# Designing a minibinder against Testis expressed 9

The target is Testis expressed 9, from Clupeocephala.

Target sequence: FQQTQIEKHRALAEESNRKGDGLQQQVTALQKRAQKQAATNHSAIEVRLNRGLEEVERSKTQLTKLKQMKAAKMLSFTEEGFMKALDWGKS

Starting binder: SAMERILKIVRKEIEELEETLKNESSVKELEKSLDFMEFAKALLKVFIAMDEDLSPSVAKEAEEVLSEMKDVIEQFEEKIAELKAQ

Folding the sequences together gives this model.
Amino acid sequence: FQQTQIEKHRALAEESNRKGDGLQQQVTALQKRAQKQAATNHSAIEVRLNRGLEEVERSKTQLTKLKQMKAAKMLSFTEEGFMKALDWGKS
Amino acid sequence: SAMERILKIVRKEIEELEETLKNESSVKELEKSLDFMEFAKALLKVFIAMDEDLSPSVAKEAEEVLSEMKDVIEQFEEKIAELKAQ
Repeated sequence: FQQTQIEKHRALAEESNRKGDGLQQQVTALQKRAQKQAATNHSAIEVRLNRGLEEVERSKTQLTKLKQMKAAKMLSFTEEGFMKALDWGKS
Repeated sequence: SAMERILKIVRKEIEELEETLKNESSVKELEKSLDFMEFAKALLKVFIAMDEDLSPSVAKEAEEVLSEMKDVIEQFEEKIAELKAQ
């Protein structure tokens, strides 16, 4: 009877340790995400601009097309200008 | 506003491209549509960046449209990869 109670308490302690290890892993993962978020926030404005430029650069053909339209003064920042640019892009 | 009308134009183009995705089986034609969609997305981003009077609600709508374009682009890329694997 005493032996059974000792074994029961040992099993409960082991389960508590496994839960604690799991919670510690979750806390560590959340801390790493929070640290990454803080670093991202410090550069968020610059990253937004660079990301826009990088997305254009990844589509080198599309960037070349946009540069050609700008150099030819074909790019008007109006609704009509947008439609004309889209039509040009389809060709 | 002009941006709201531009976003309607882009949504109409997205609808046409989604129909193309369903009906087109030519890798060459799908790649042409993908190039156009990438150009349209880049063009929209430039127009958003140049808009000095962009209200918060229109800015949110613009981001939603850009997200829809990203999703359709990914679907085109997936279909193209699938067809090339055949």

Every structure and binding effect described here is computed, and none has been measured.

## 1. F39R

How would binding shift with F39R? It would likely weaken. Phe39, on the binder's second helix, lies against the target's Gln62, Lys65, Leu66, Met69, Trp88 and Gly89. With arginine there, no reliable complex emerges, probably because a charge suits this largely greasy pocket poorly. The starting design remains the incumbent.

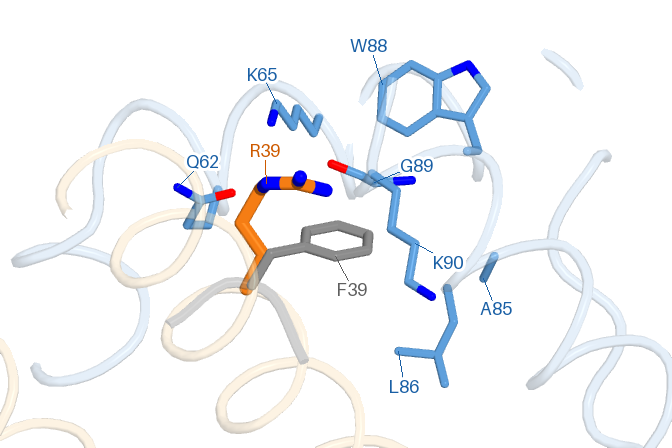
F39R near the target's Lys65, Leu86 and Trp88, overlaid on the earlier pose, with the old side chain gray, the new one orange and target residues blue. Throughout, dashed lines are the polar contacts of just the one model drawn; a bond that most other predictions lack is treated as absent in the text.

## 2. R5M+L44E

What happens to binding with R5M+L44E? It is predicted to fall sharply. Arg5, on the binder's first helix, forms a salt bridge with the target's Glu79, while Leu44, on the second, touches the target's Phe82. Methionine cannot keep that bridge, and glutamate brings charge toward an aromatic ring. Either could explain why the mutant's placement becomes uncertain, and both are dropped.

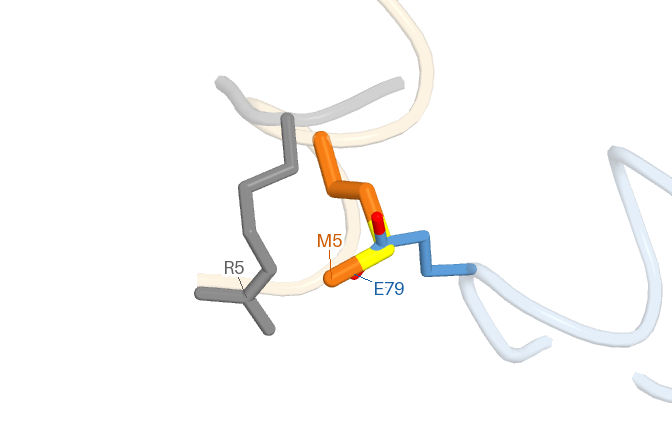
R5M beside the target's Glu79, overlaid on the earlier pose.

## 3. E13D+E38T

Is E13D+E38T bad news for binding? Yes, according to the prediction. The binder's Glu13 pairs with the target's Lys90, and its Glu38 only grazes the target's Gln62. Aspartate keeps the charge but may fall short of the lysine, while threonine is less comfortable in a helix. With no dependable pose, the blame cannot be divided. The incumbent stays.

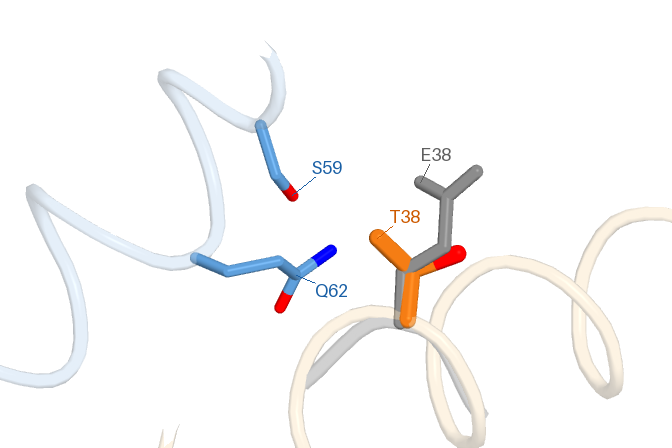
E38T near the target's Ser59 and Gln62, overlaid on the earlier pose.

## 4. F36D+V46E

Is F36D+V46E a stronger binder than the incumbent, or a weaker one? A stronger one, as modelled, and it takes over. On the binder's second helix, Phe36 covers the target's Leu86, Gly89 and Lys90, whereas Asp36 touches only Lys90. Glu46 gives up valine's contact with the target's Phe77 for a salt bridge to Lys70. Two acids beside two lysines make chemical sense, though neither can be credited alone.

Elsewhere, the binder's Ala2 and Met3 reach Phe77, and its Lys32 hydrogen bonds to the backbone of Lys90. Its Ile6 loses the target's Glu79, and its Leu44 loses Phe82.

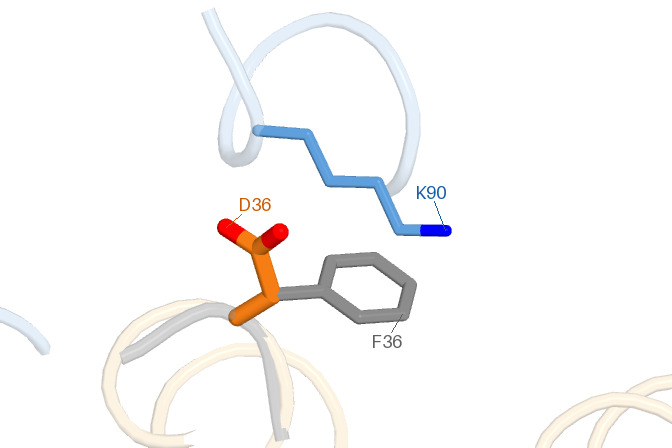
F36D beside the target's Lys90, with the earlier binder overlaid on the mutant's pose.

## 5. E46R

Does E46R tend to improve binding or spoil it? It is expected to spoil it badly. The binder's Glu46 pairs with the target's Lys70, and arginine would replace that attraction with a bulky like charge. No convincing pose survives, which suggests that charge matters here. Glu46 is kept.

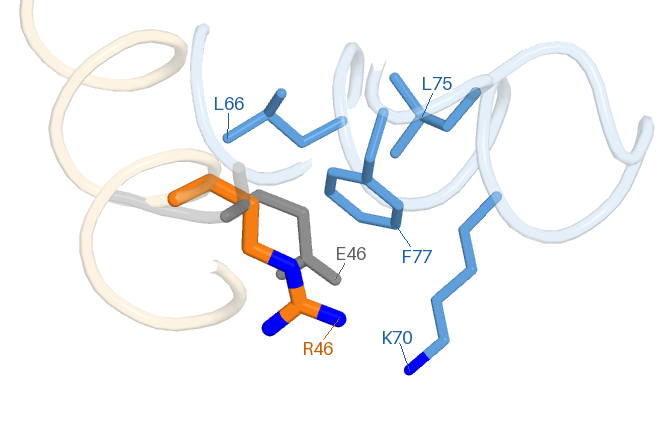
E46R among the target's Leu66, Lys70, Leu75 and Phe77.

## 6. F47Y

Does F47Y damage binding? It doesn't; predicted binding holds about steady. The binder's Phe47 nestles against the target's Leu75, Ser76, Phe77, Gly81 and Phe82. Tyrosine keeps most of that packing and adds hydrogen bonds to the backbone of Ser76, Gly81 and Phe82. These may merely repay the cost of taking a hydroxyl out of water. The incumbent keeps Phe47.

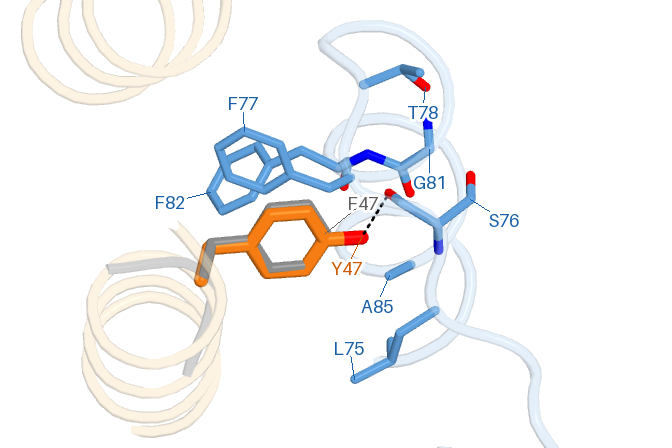
F47Y beside the target's Leu75, Ser76, Phe77, Gly81 and Phe82.

## 7. E46Y+E77V

How would binding respond to E46Y+E77V? It would probably weaken a great deal. Tyrosine removes the binder's salt bridge from Glu46 to the target's Lys70. Valine replaces Glu77, on the binder's third helix, which sits against the like-charged Glu55 of the target. Any relief of that repulsion fails to secure a trustworthy pose. The lost bridge is a plausible cause, but valine may contribute. Neither substitution is kept.

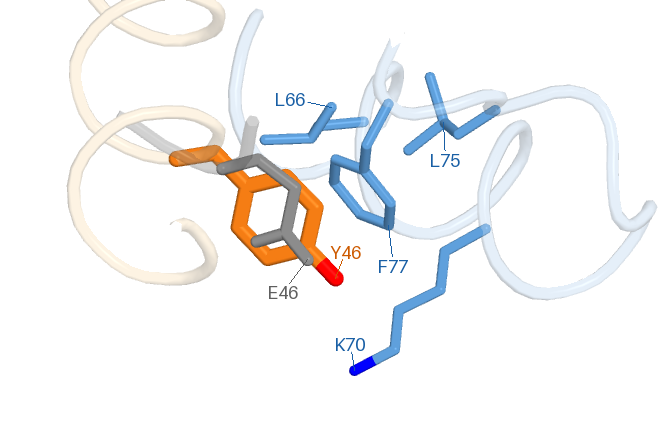
E46Y among the target's Leu66, Lys70, Leu75 and Phe77.

## 8. I6L+A40S

Suppose I6L+A40S goes in: what happens to binding? It drops steeply in the prediction. The binder's Ile6 rests on the target's Phe82, and its Ala40 just brushes Leu86. Leucine branches differently and serine adds polarity, so this hydrophobic patch may demand a close fit. The mutant has no reliable pose to show which change matters, and it is set aside.

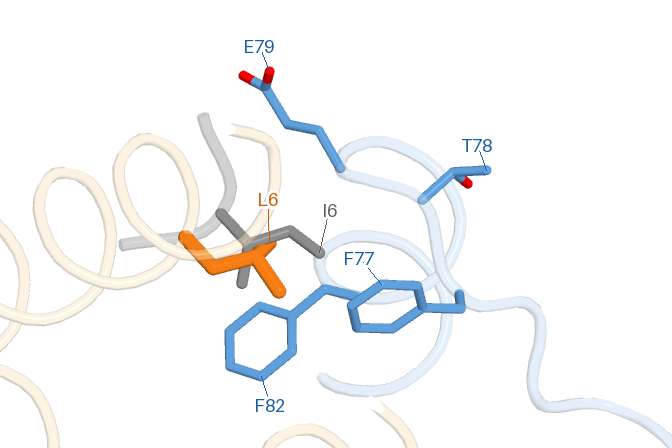
I6L near the target's Phe77, Thr78, Glu79 and Phe82.

## 9. L43D

Would L43D be bad news for the binder? Yes, very bad news for computed binding. Leu43, on the binder's second helix, fits against the target's Phe82, Ala85 and Leu86. Aspartate would shrink that contact and put a charge among nonpolar neighbors, which likely explains why no clear binding mode remains. Leu43 stays.

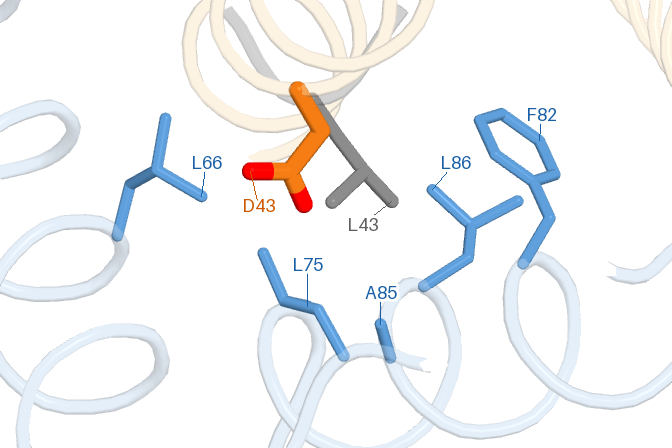
L43D near the target's Phe82, Ala85 and Leu86, overlaid on the earlier pose.

## 10. D35N+F47E

Which describes D35N+F47E better, stronger than the incumbent or weaker? Much weaker, the prediction says. Asparagine neutralizes the binder's Asp35 beside the target's Arg58. Glutamate replaces the binder's Phe47 ring, which lies against the target's Leu75, Phe77 and Phe82. The ring seems the likelier loss, though the two are not separated and the mutant cannot be placed with confidence. Both are discarded.

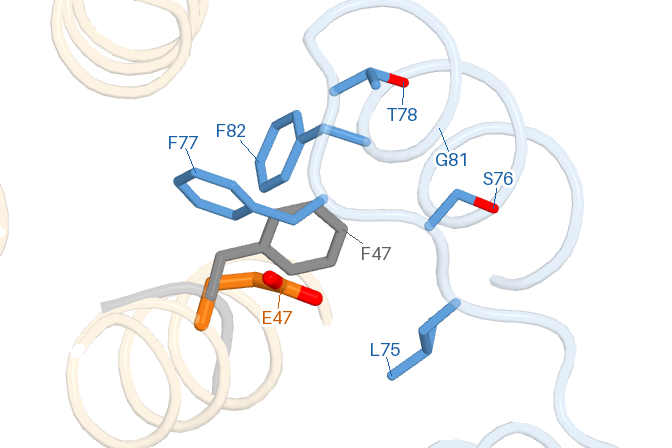
F47E near the target's Leu75, Phe77 and Phe82, overlaid on the earlier pose.

## 11. L34T

Does L34T help binding or hurt it? It is predicted to hurt. Position 34, on the binder's second helix, touches the target's Arg58 as either leucine or threonine. The binder's Ala2 loses the target's Phe77, while its Ile6 gains Glu79 and its Glu38 gains Ser59. These shifts do not clearly explain the decline, though threonine's smaller size and lower helix preference might. Leu34 remains.

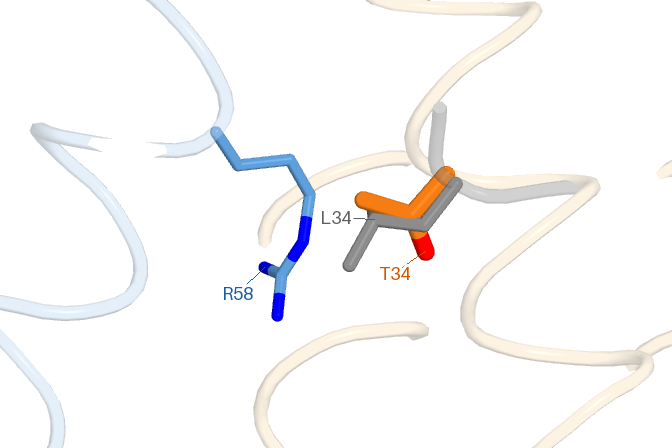
L34T beside the target's Arg58.

## 12. D35W

Is binding damaged by D35W? It is; modelled binding suffers. Tryptophan still touches the target's Arg58, as the binder's Asp35 does, and a backbone hydrogen bond with the target's Gln62 appears. However, the binder's Glu38 loses Gln62 and its Glu77 loses Glu55. Removing an acid beside arginine, or crowding this edge, may be the cost. Asp35 is retained.

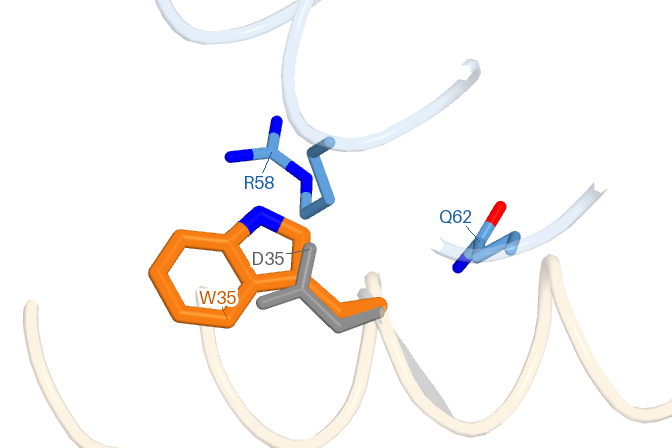
D35W near the target's Arg58 and Gln62, with the earlier binder overlaid on the mutant's pose.

## 13. A2L

How would binding shift if the binder took on A2L? It would probably strengthen, making this mutant the incumbent. At the start of the binder's first helix, Ala2 reaches only the target's Phe77. Leucine spans Phe77, Thr78 and Glu79, and that wider cover plausibly accounts for the gain.

Other contacts rearrange too. The binder's Phe39 trades the target's Leu86 for Trp88, and its Leu43 gains Leu75. Its Met3 leaves Phe77, and its Phe47 leaves Ser76.

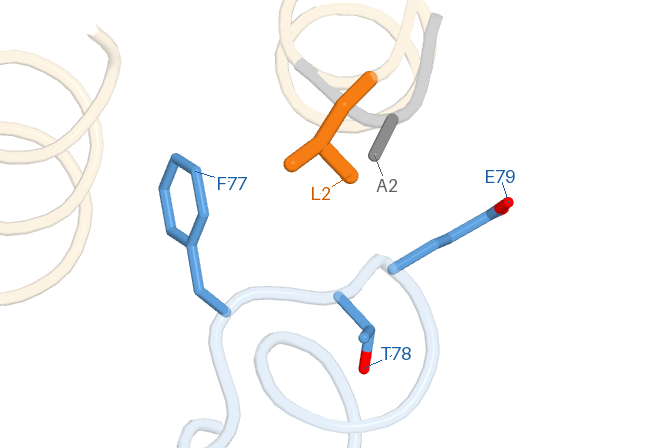
A2L against the target's Phe77, Thr78 and Glu79.

## 14. E77K

What does E77K do to binding? Predicted binding stays roughly put. In the incumbent, the binder's Glu77 sits close to the target's Glu55 but also forms a salt bridge with Arg58. Lysine bridges to Glu55 instead, and the binder's Glu31 picks up Arg58. With both charges on offer, the exchange appears to be even, and Glu77 is left in place.

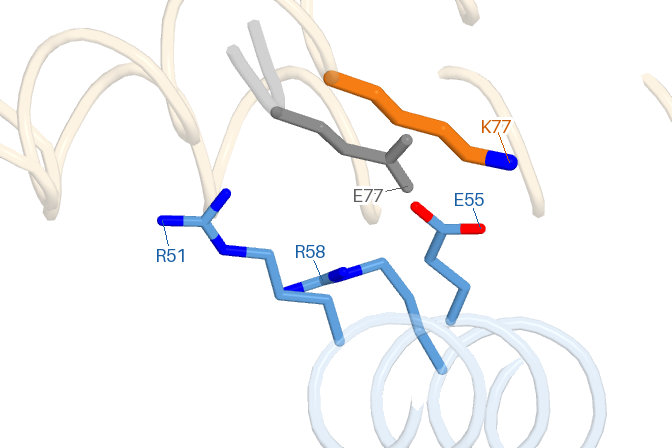
E77K near the target's Arg51, Glu55 and Arg58.

## 15. A42L

Is A42L bad news for binding? No, it is predicted to be good news, and the substitution is carried forward. Ala42, on the binder's second helix, scarcely reaches the target's Leu63 and Leu66. Leucine settles against Gln62 and Leu63, apparently filling spare room along the target's helix. The binder's Glu38 also gains packing and a hydrogen bond with the target's Ser59.

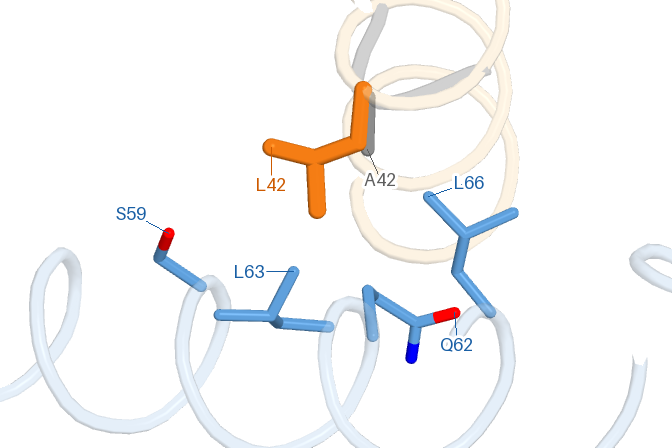
A42L among the target's Ser59, Gln62, Leu63 and Leu66.

## 16. F47W

Does F47W make a stronger binder than the incumbent, or a weaker one? A far weaker one, as computed. Tryptophan keeps phenylalanine's contacts with the target's Leu75, Phe77 and Phe82, adds Ser76 and Gly81, and hydrogen bonds to the backbone of Thr78. Yet the binder's Glu38 loses Ser59 and its Leu43 loses Leu75, although its Ile6 gains Glu79. Since tyrosine is tolerated, the double ring may be too large, nudging the helix out of position. Phe47 stays.

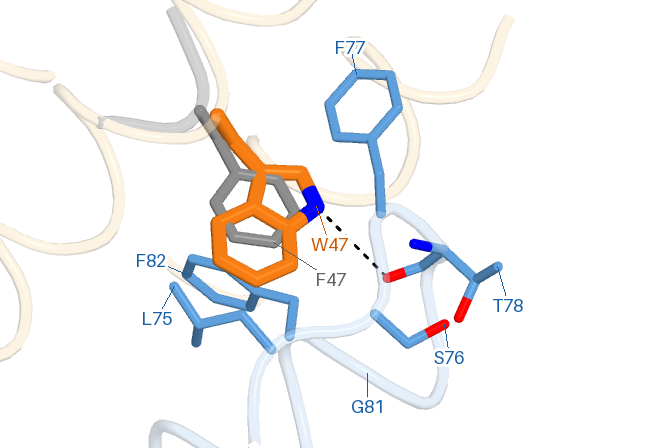
F47W beside the target's Leu75, Phe77, Thr78 and Phe82.

## What this target wants

The best design carries A2L+F36D+A42L+V46E. It has a confidently modelled interface and is predicted to bind far better than the starting design.

Final binder: SLMERILKIVRKEIEELEETLKNESSVKELEKSLDDMEFAKLLLKEFIAMDEDLSPSVAKEAEEVLSEMKDVIEQFEEKIAELKAQ

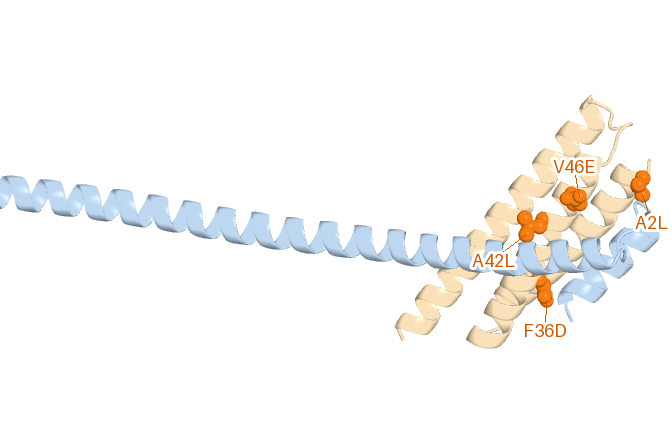
The final complex, with the target pale blue, the binder pale orange and side chains that differ from the start shown as orange spheres.

The predictions favor a hydrophobic center on the binder's second helix: Phe39 against the target's Leu66, Met69 and Trp88, Leu43 against Phe82 and Leu86, and phenylalanine or tyrosine at 47 against Leu75, Phe77 and Phe82. From the first helix, Ile6, Ile9 and Val10 also cover the target's Phe82. Leucine is favored over alanine at binder positions 2 and 42, and over threonine at 34.

Around that center, the modelled interface pairs opposite charges. The binder's Glu46 meets the target's Lys70, Glu13 and Asp36 sit by Lys90, Asp35 meets Arg58, and Arg5 meets Glu79, though several of these were only changed in pairs. Binder position 77 accepts glutamate or lysine.

The predictions argue against arginine at binder positions 39 and 46, aspartate at 43, and tryptophan at 35 or 47. They favor added bulk where a small side chain leaves room, and a single aromatic ring where one already fits.